Target, a transcriptional regulator from Moraxella (possibly one domain of it): MSQRKAIFDYLMTGQTLDNQKAYKLFNMFCLPQRVSDLRLIYGIPVQSCLINLPNGKRFSSYWLERDYIAKVKAGEIESVWGANLATP

Starting nanobody: QVQLQESGGGLVQPGGSLRLSCSASGSTSSILVMGWYRQALGKQRELVANISKYGYTAYIDSVKGRFTISRDNAKNMVYLQMNSLKPEDTAVYFCNALARNIIHPDEPDFYWGQGTQVTVSS

The nanobody's binding loops, CDR1 to CDR3, meet the target's helical stretch R39 to Y42 and loop residues including P45, I77, E78 and V80. Numbering runs sequentially along each chain, without an antibody scheme. All structures and outcomes here are computed, with the interface assessed in a model rather than measured.

## Variant 1: L32V

Q: What does L32V, a shorter side chain in CDR1, do?

A: It ranks worse than the start. L32 rests against target E78 and V80, whereas the valine variant cannot be placed reliably. Valine's branching near the backbone may fit poorly.

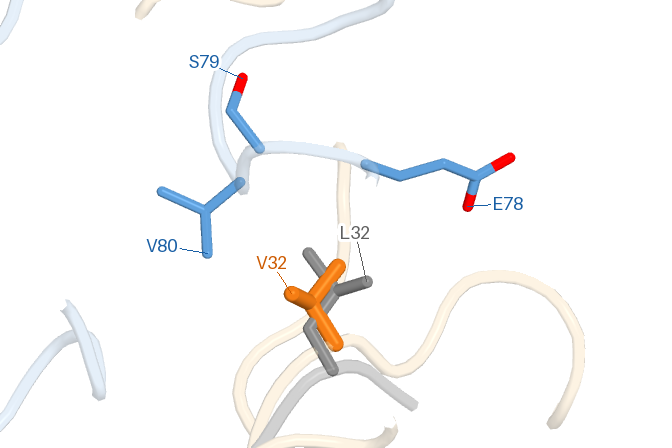
L32V beside target E78, S79 and V80, with the old side chain gray, the new orange and target residues blue. Here and below, any dashes link polar atoms that lie close in one sampled model; the discussion ignores those that don't recur across predictions.

## Variant 2: V33F

Q: How does V33F, next along CDR1, fare?

A: Predicted affinity falls sharply. V33 touches target Y42, and with phenylalanine the binding position becomes uncertain. The ring probably lacks room.

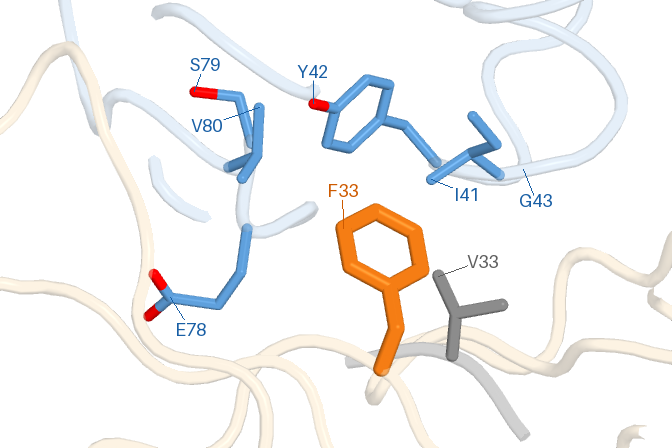
V33F near target Y42 and V80.

## Variant 3: P108V

Q: What follows from P108V in CDR3?

A: The variant is inferior by the score. P108 lies against target V80, and valine yields no dependable complex. Proline's rigidity may help shape this loop.

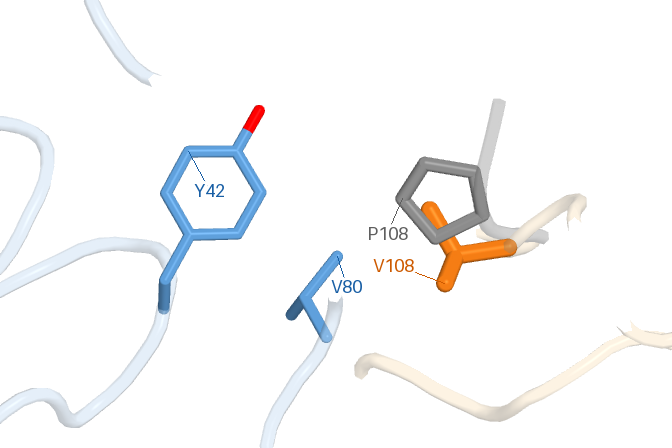
P108V with target Y42 and V80.

## Variant 4: Y56D

Q: What happens when Y56D puts an acid in CDR2?

A: It ranks far worse. Y56 covers target P45, Y68 and I77, a largely nonpolar surface that a short, charged group probably suits badly. The variant finds no convincing position.

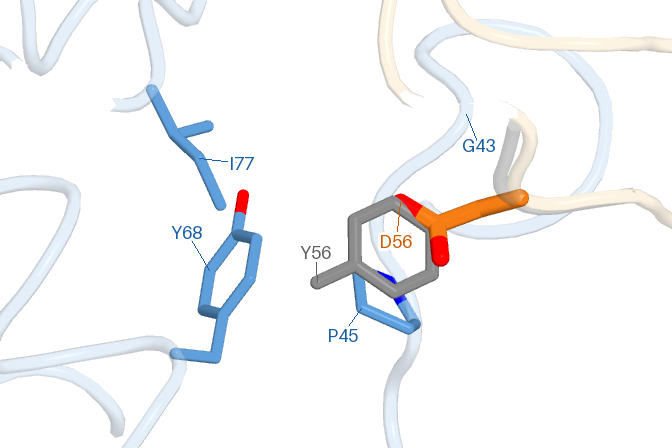
Y56D overlaid on the earlier pose, near target P45, Y68 and I77.

## Variant 5: L32P

Q: How does L32P in CDR1 compare?

A: It ranks better and becomes the current lead. Proline keeps leucine's contacts with target E78 and V80 and adds S79. Binder S30 gains a hydrogen bond to target E78, and binder Y56 trades target Y68 for R39 and G43. Binder V33 loses target Y42, and binder Y54 loses its bond to the E78 backbone. Since valine ranks worse here, proline's backbone constraint is a likelier cause than its small size.

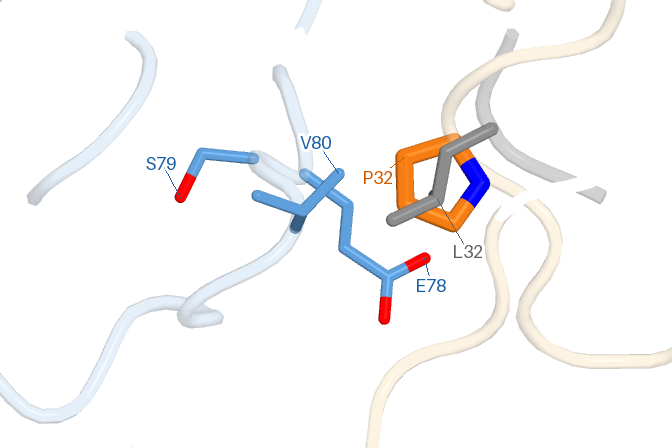
L32P beside target E78, S79 and V80.

## Variant 6: D106R

Q: What does reversing a CDR3 charge with D106R do?

A: Predicted affinity falls steeply. D106 touches target M1 and K5, and its backbone hydrogen-bonds to W81. With arginine the arrangement is uncertain, perhaps because K5 repels it.

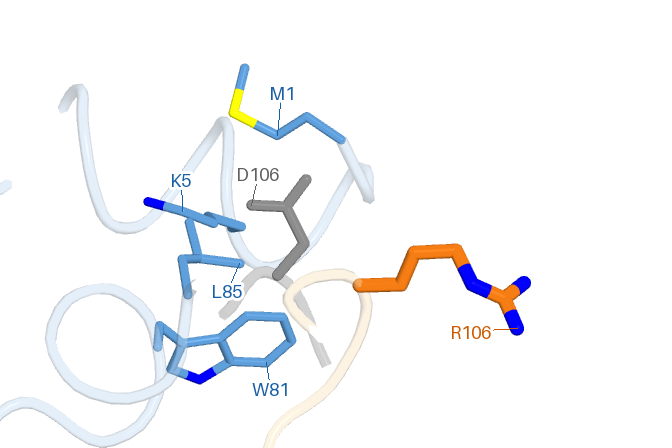
D106R near target M1, K5 and W81.

## Variant 7: L98R

Q: And L98R, early in CDR3?

A: This is far inferior by the score. L98 nestles against target Y42 and V80, while arginine gives no trustworthy placement. Burying a charge there is probably costly.

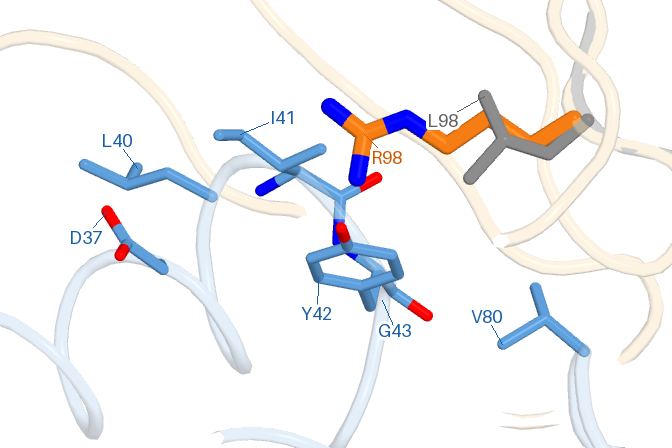
L98R overlaid on the earlier pose, near target I41, Y42 and V80.

## Variant 8: R100P

Q: What comes of R100P in CDR3?

A: Predicted affinity rises, making this the current lead. Arginine touches target E78 and G82, whereas proline touches W81 and G82. Binder Y54 regains its bond to the target E78 backbone, binder N50 switches a backbone partner from target R39 to I41, and the binder D106 backbone bonds to target S2. A stiffer CDR3 may seat the whole interface better.

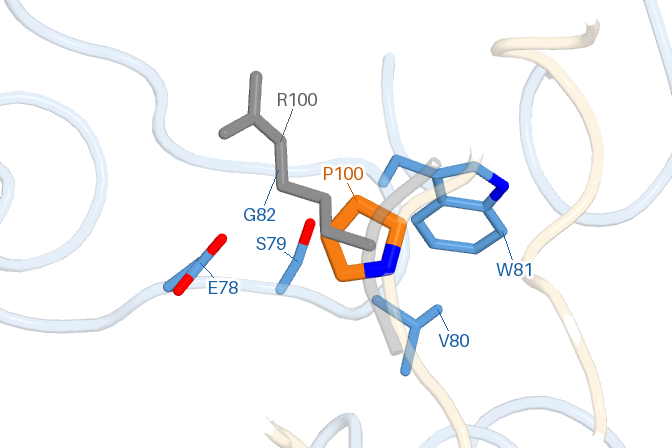
R100P along target E78 to G82.

## Variant 9: E107W

Q: How does E107W, a large ring in CDR3, fare?

A: It ranks far worse, with no reliable binding position. E107 only grazes target W81 in the current lead, so its contacts do not explain the drop.

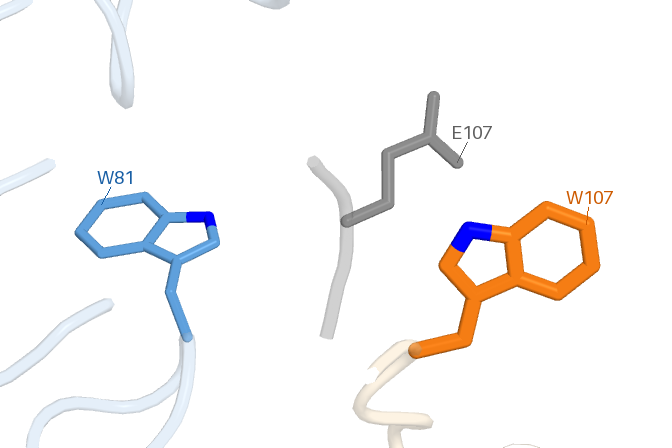
E107W overlaid on the earlier pose, beside target W81.

## Variant 10: Y56F

Q: What happens when Y56F removes a CDR2 hydroxyl?

A: The ranking is about the same, so the current lead keeps tyrosine. Y56 touches target R39, G43, I44 and P45. Phenylalanine retains only P45, while binder P100 gains target V80. Taken with Y56D, this suggests the ring matters more than the hydroxyl.

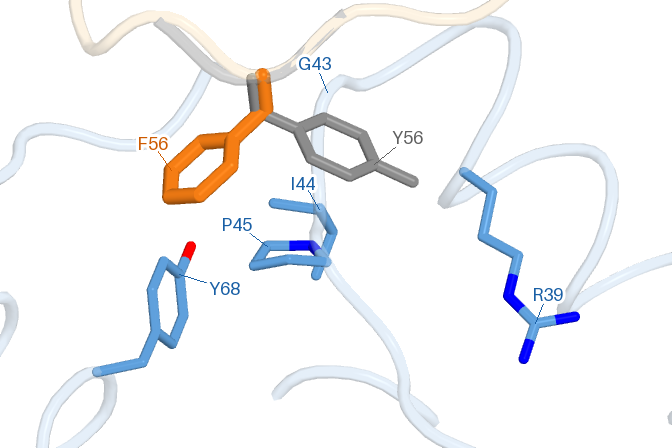
Y56F near target R39, G43, I44 and P45.

## Variant 11: A99F

Q: What does enlarging a CDR3 residue with A99F do?

A: Predicted affinity falls greatly. A99 just brushes target V80, and the phenylalanine variant cannot be positioned with confidence. The ring may crowd the interface or distort the loop.

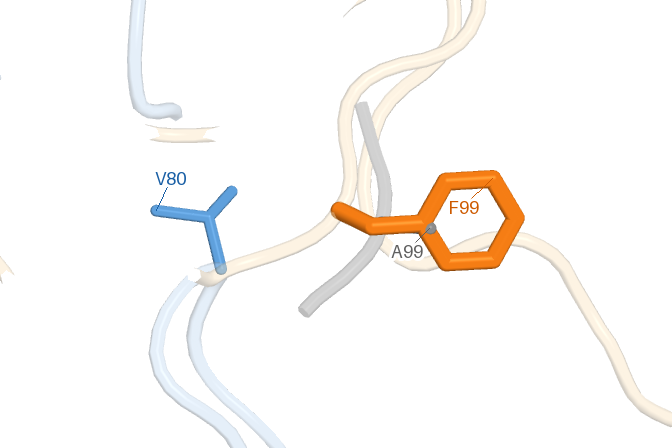
A99F overlaid on the earlier pose, beside target V80.

## Variant 12: L98I

Q: How does L98I, an isomer swap in CDR3, compare?

A: It ranks worse. Leucine reaches target I41, Y42 and V80, but isoleucine misses Y42. Binder P100 and P108 gain target V80 and W81 respectively, while binder D106 loses its bond to target S2. Shape seems to matter alongside hydrophobicity.

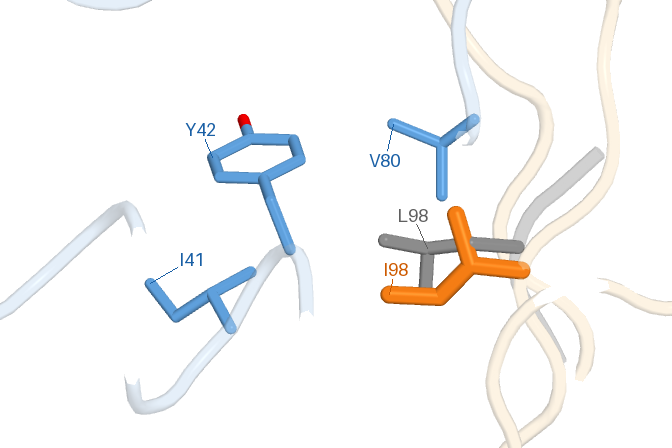
L98I against target I41, Y42 and V80.

## Variant 13: N101S

Q: What follows from N101S in CDR3?

A: It is superior by the score and becomes the current lead. Neither asparagine nor serine holds a consistent target contact. However, binder P100 gains target V80, and binder E107 now touches and hydrogen-bonds to target S2. The benefit is probably indirect, through loop shape.

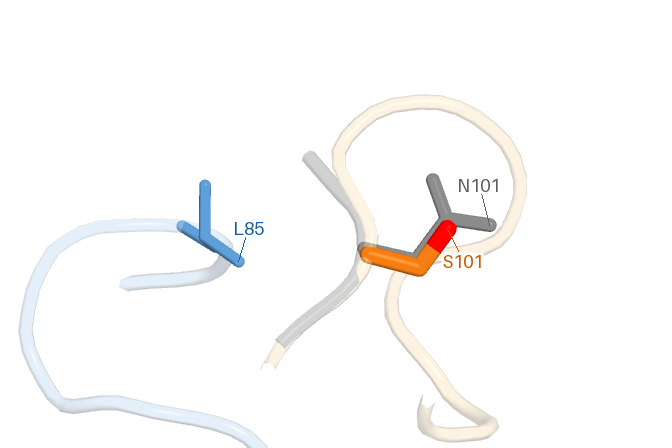
N101S with target L85.

## Variant 14: L98W

Q: What about L98W in CDR3?

A: The variant ranks far worse and has no dependable placement. Tryptophan is probably too bulky for the space leucine fills between target I41, Y42 and V80.

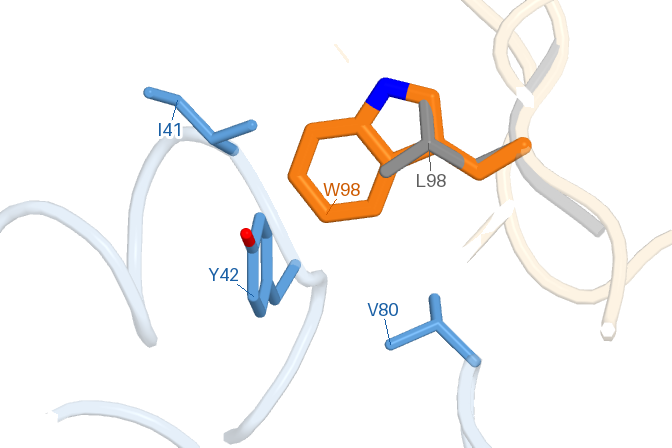
L98W overlaid on the earlier pose, against target I41, Y42 and V80.

## Variant 15: A58D

Q: What does adding a CDR2 charge with A58D do?

A: Predicted affinity falls sharply. A58 sits against target L40, and aspartate leaves the complex uncertain. A carboxylate pressed against leucine would likely shed water without gaining a partner.

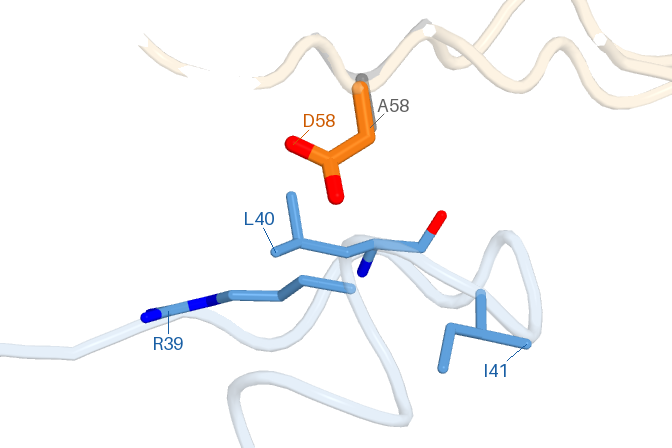
A58D overlaid on the earlier pose, near target R39, L40 and I41.

## Variant 16: F110P

Q: How does F110P, late in CDR3, fare?

A: It is far inferior by the score. F110 leans on target I41, while proline makes no lasting contact. Binder D106 and E107 also lose their hold on target S2, suggesting that the change disturbs the loop as well.

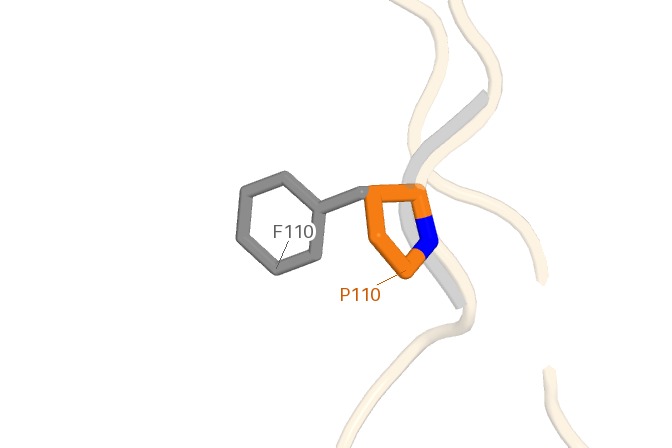
F110P with the old binder overlaid on the new pose and no target residue close enough to draw.

## Variant 17: E107L

Q: What happens when E107L removes a CDR3 charge?

A: It ranks far worse. In the current lead, E107 hydrogen-bonds to target S2 and Y42 and forms a salt bridge with R4. Leucine's side chain can do neither, which may explain why no reliable complex emerges.

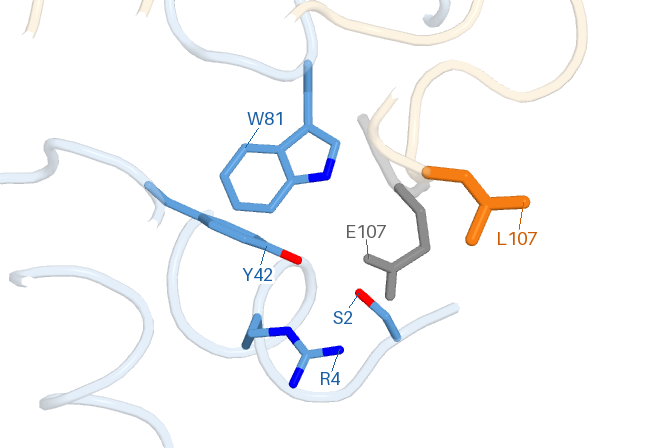
E107L overlaid on the earlier pose, near target S2, R4 and Y42.

## Variant 18: V33D

Q: And V33D in CDR1?

A: Predicted affinity falls steeply, and the binding position is unclear. V33 now touches target Y42 and V80. Together with V33F, this points to a snug spot that prefers a small nonpolar group.

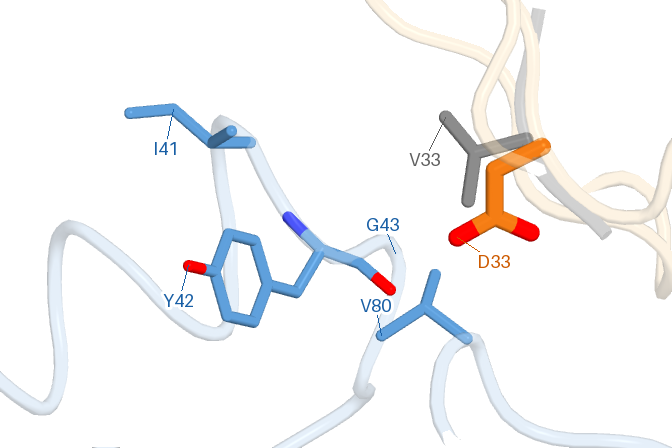
V33D overlaid on the earlier pose, near target Y42 and V80.

## Variant 19: E107D

Q: What does shortening the CDR3 acid with E107D do?

A: It ranks far worse. Glutamate bonds to target S2, Y42 and R4, whereas aspartate only skims S2 and W81. Binder Y54 also loses target E78. Charge alone seems insufficient without glutamate's reach.

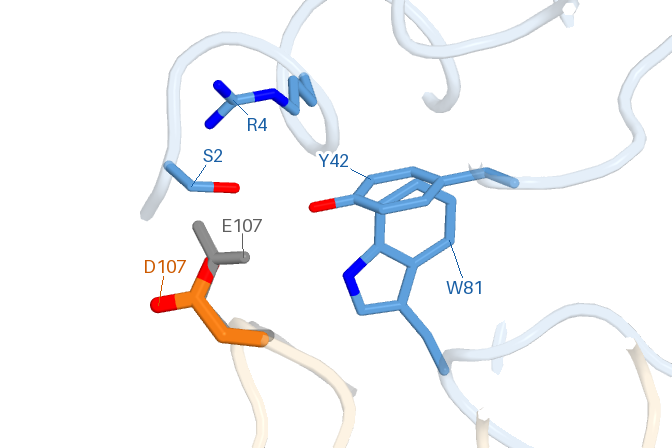
E107D near target S2, R4, Y42 and W81.

## What the target favors

The best design is variant 13, which carries L32P, R100P and N101S. It ranks far better than the start, and its interface is predicted with confidence.

Final sequence: QVQLQESGGGLVQPGGSLRLSCSASGSTSSIPVMGWYRQALGKQRELVANISKYGYTAYIDSVKGRFTISRDNAKNMVYLQMNSLKPEDTAVYFCNALAPSIIHPDEPDFYWGQGTQVTVSS

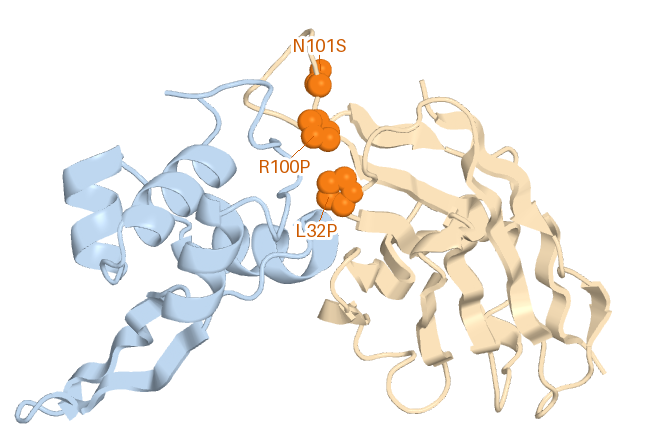
The final complex, with the target pale blue, the binder pale orange and the changed side chains as orange spheres.

The predictions favor close-fitting nonpolar side chains over target I41, Y42 and V80: valine at binder position 33, leucine at 98, proline at 108 and phenylalanine at 110. They also favor prolines at 32 and 100 along the target's E78 to G82 loop, an aromatic ring at 56 over target P45, and alanine at 58 against target L40.

Near the target's N-terminus, the models prefer aspartate at binder 106 and a full-length glutamate at 107, which reaches target S2, R4 and Y42. Serine at 101 appears to help indirectly. Binder S30, N50 and Y54 supply further hydrogen bonds, and framework L47 touches target L40, though no variant tests these.

The predictions disfavor bulky rings at binder 33, 98, 99 and 107, the charges tried at 33, 56, 58 and 98, and a positive charge at 106. Even the conservative changes L32V, L98I and E107D lower predicted affinity, so this target appears to need matching shape as well as matching chemistry.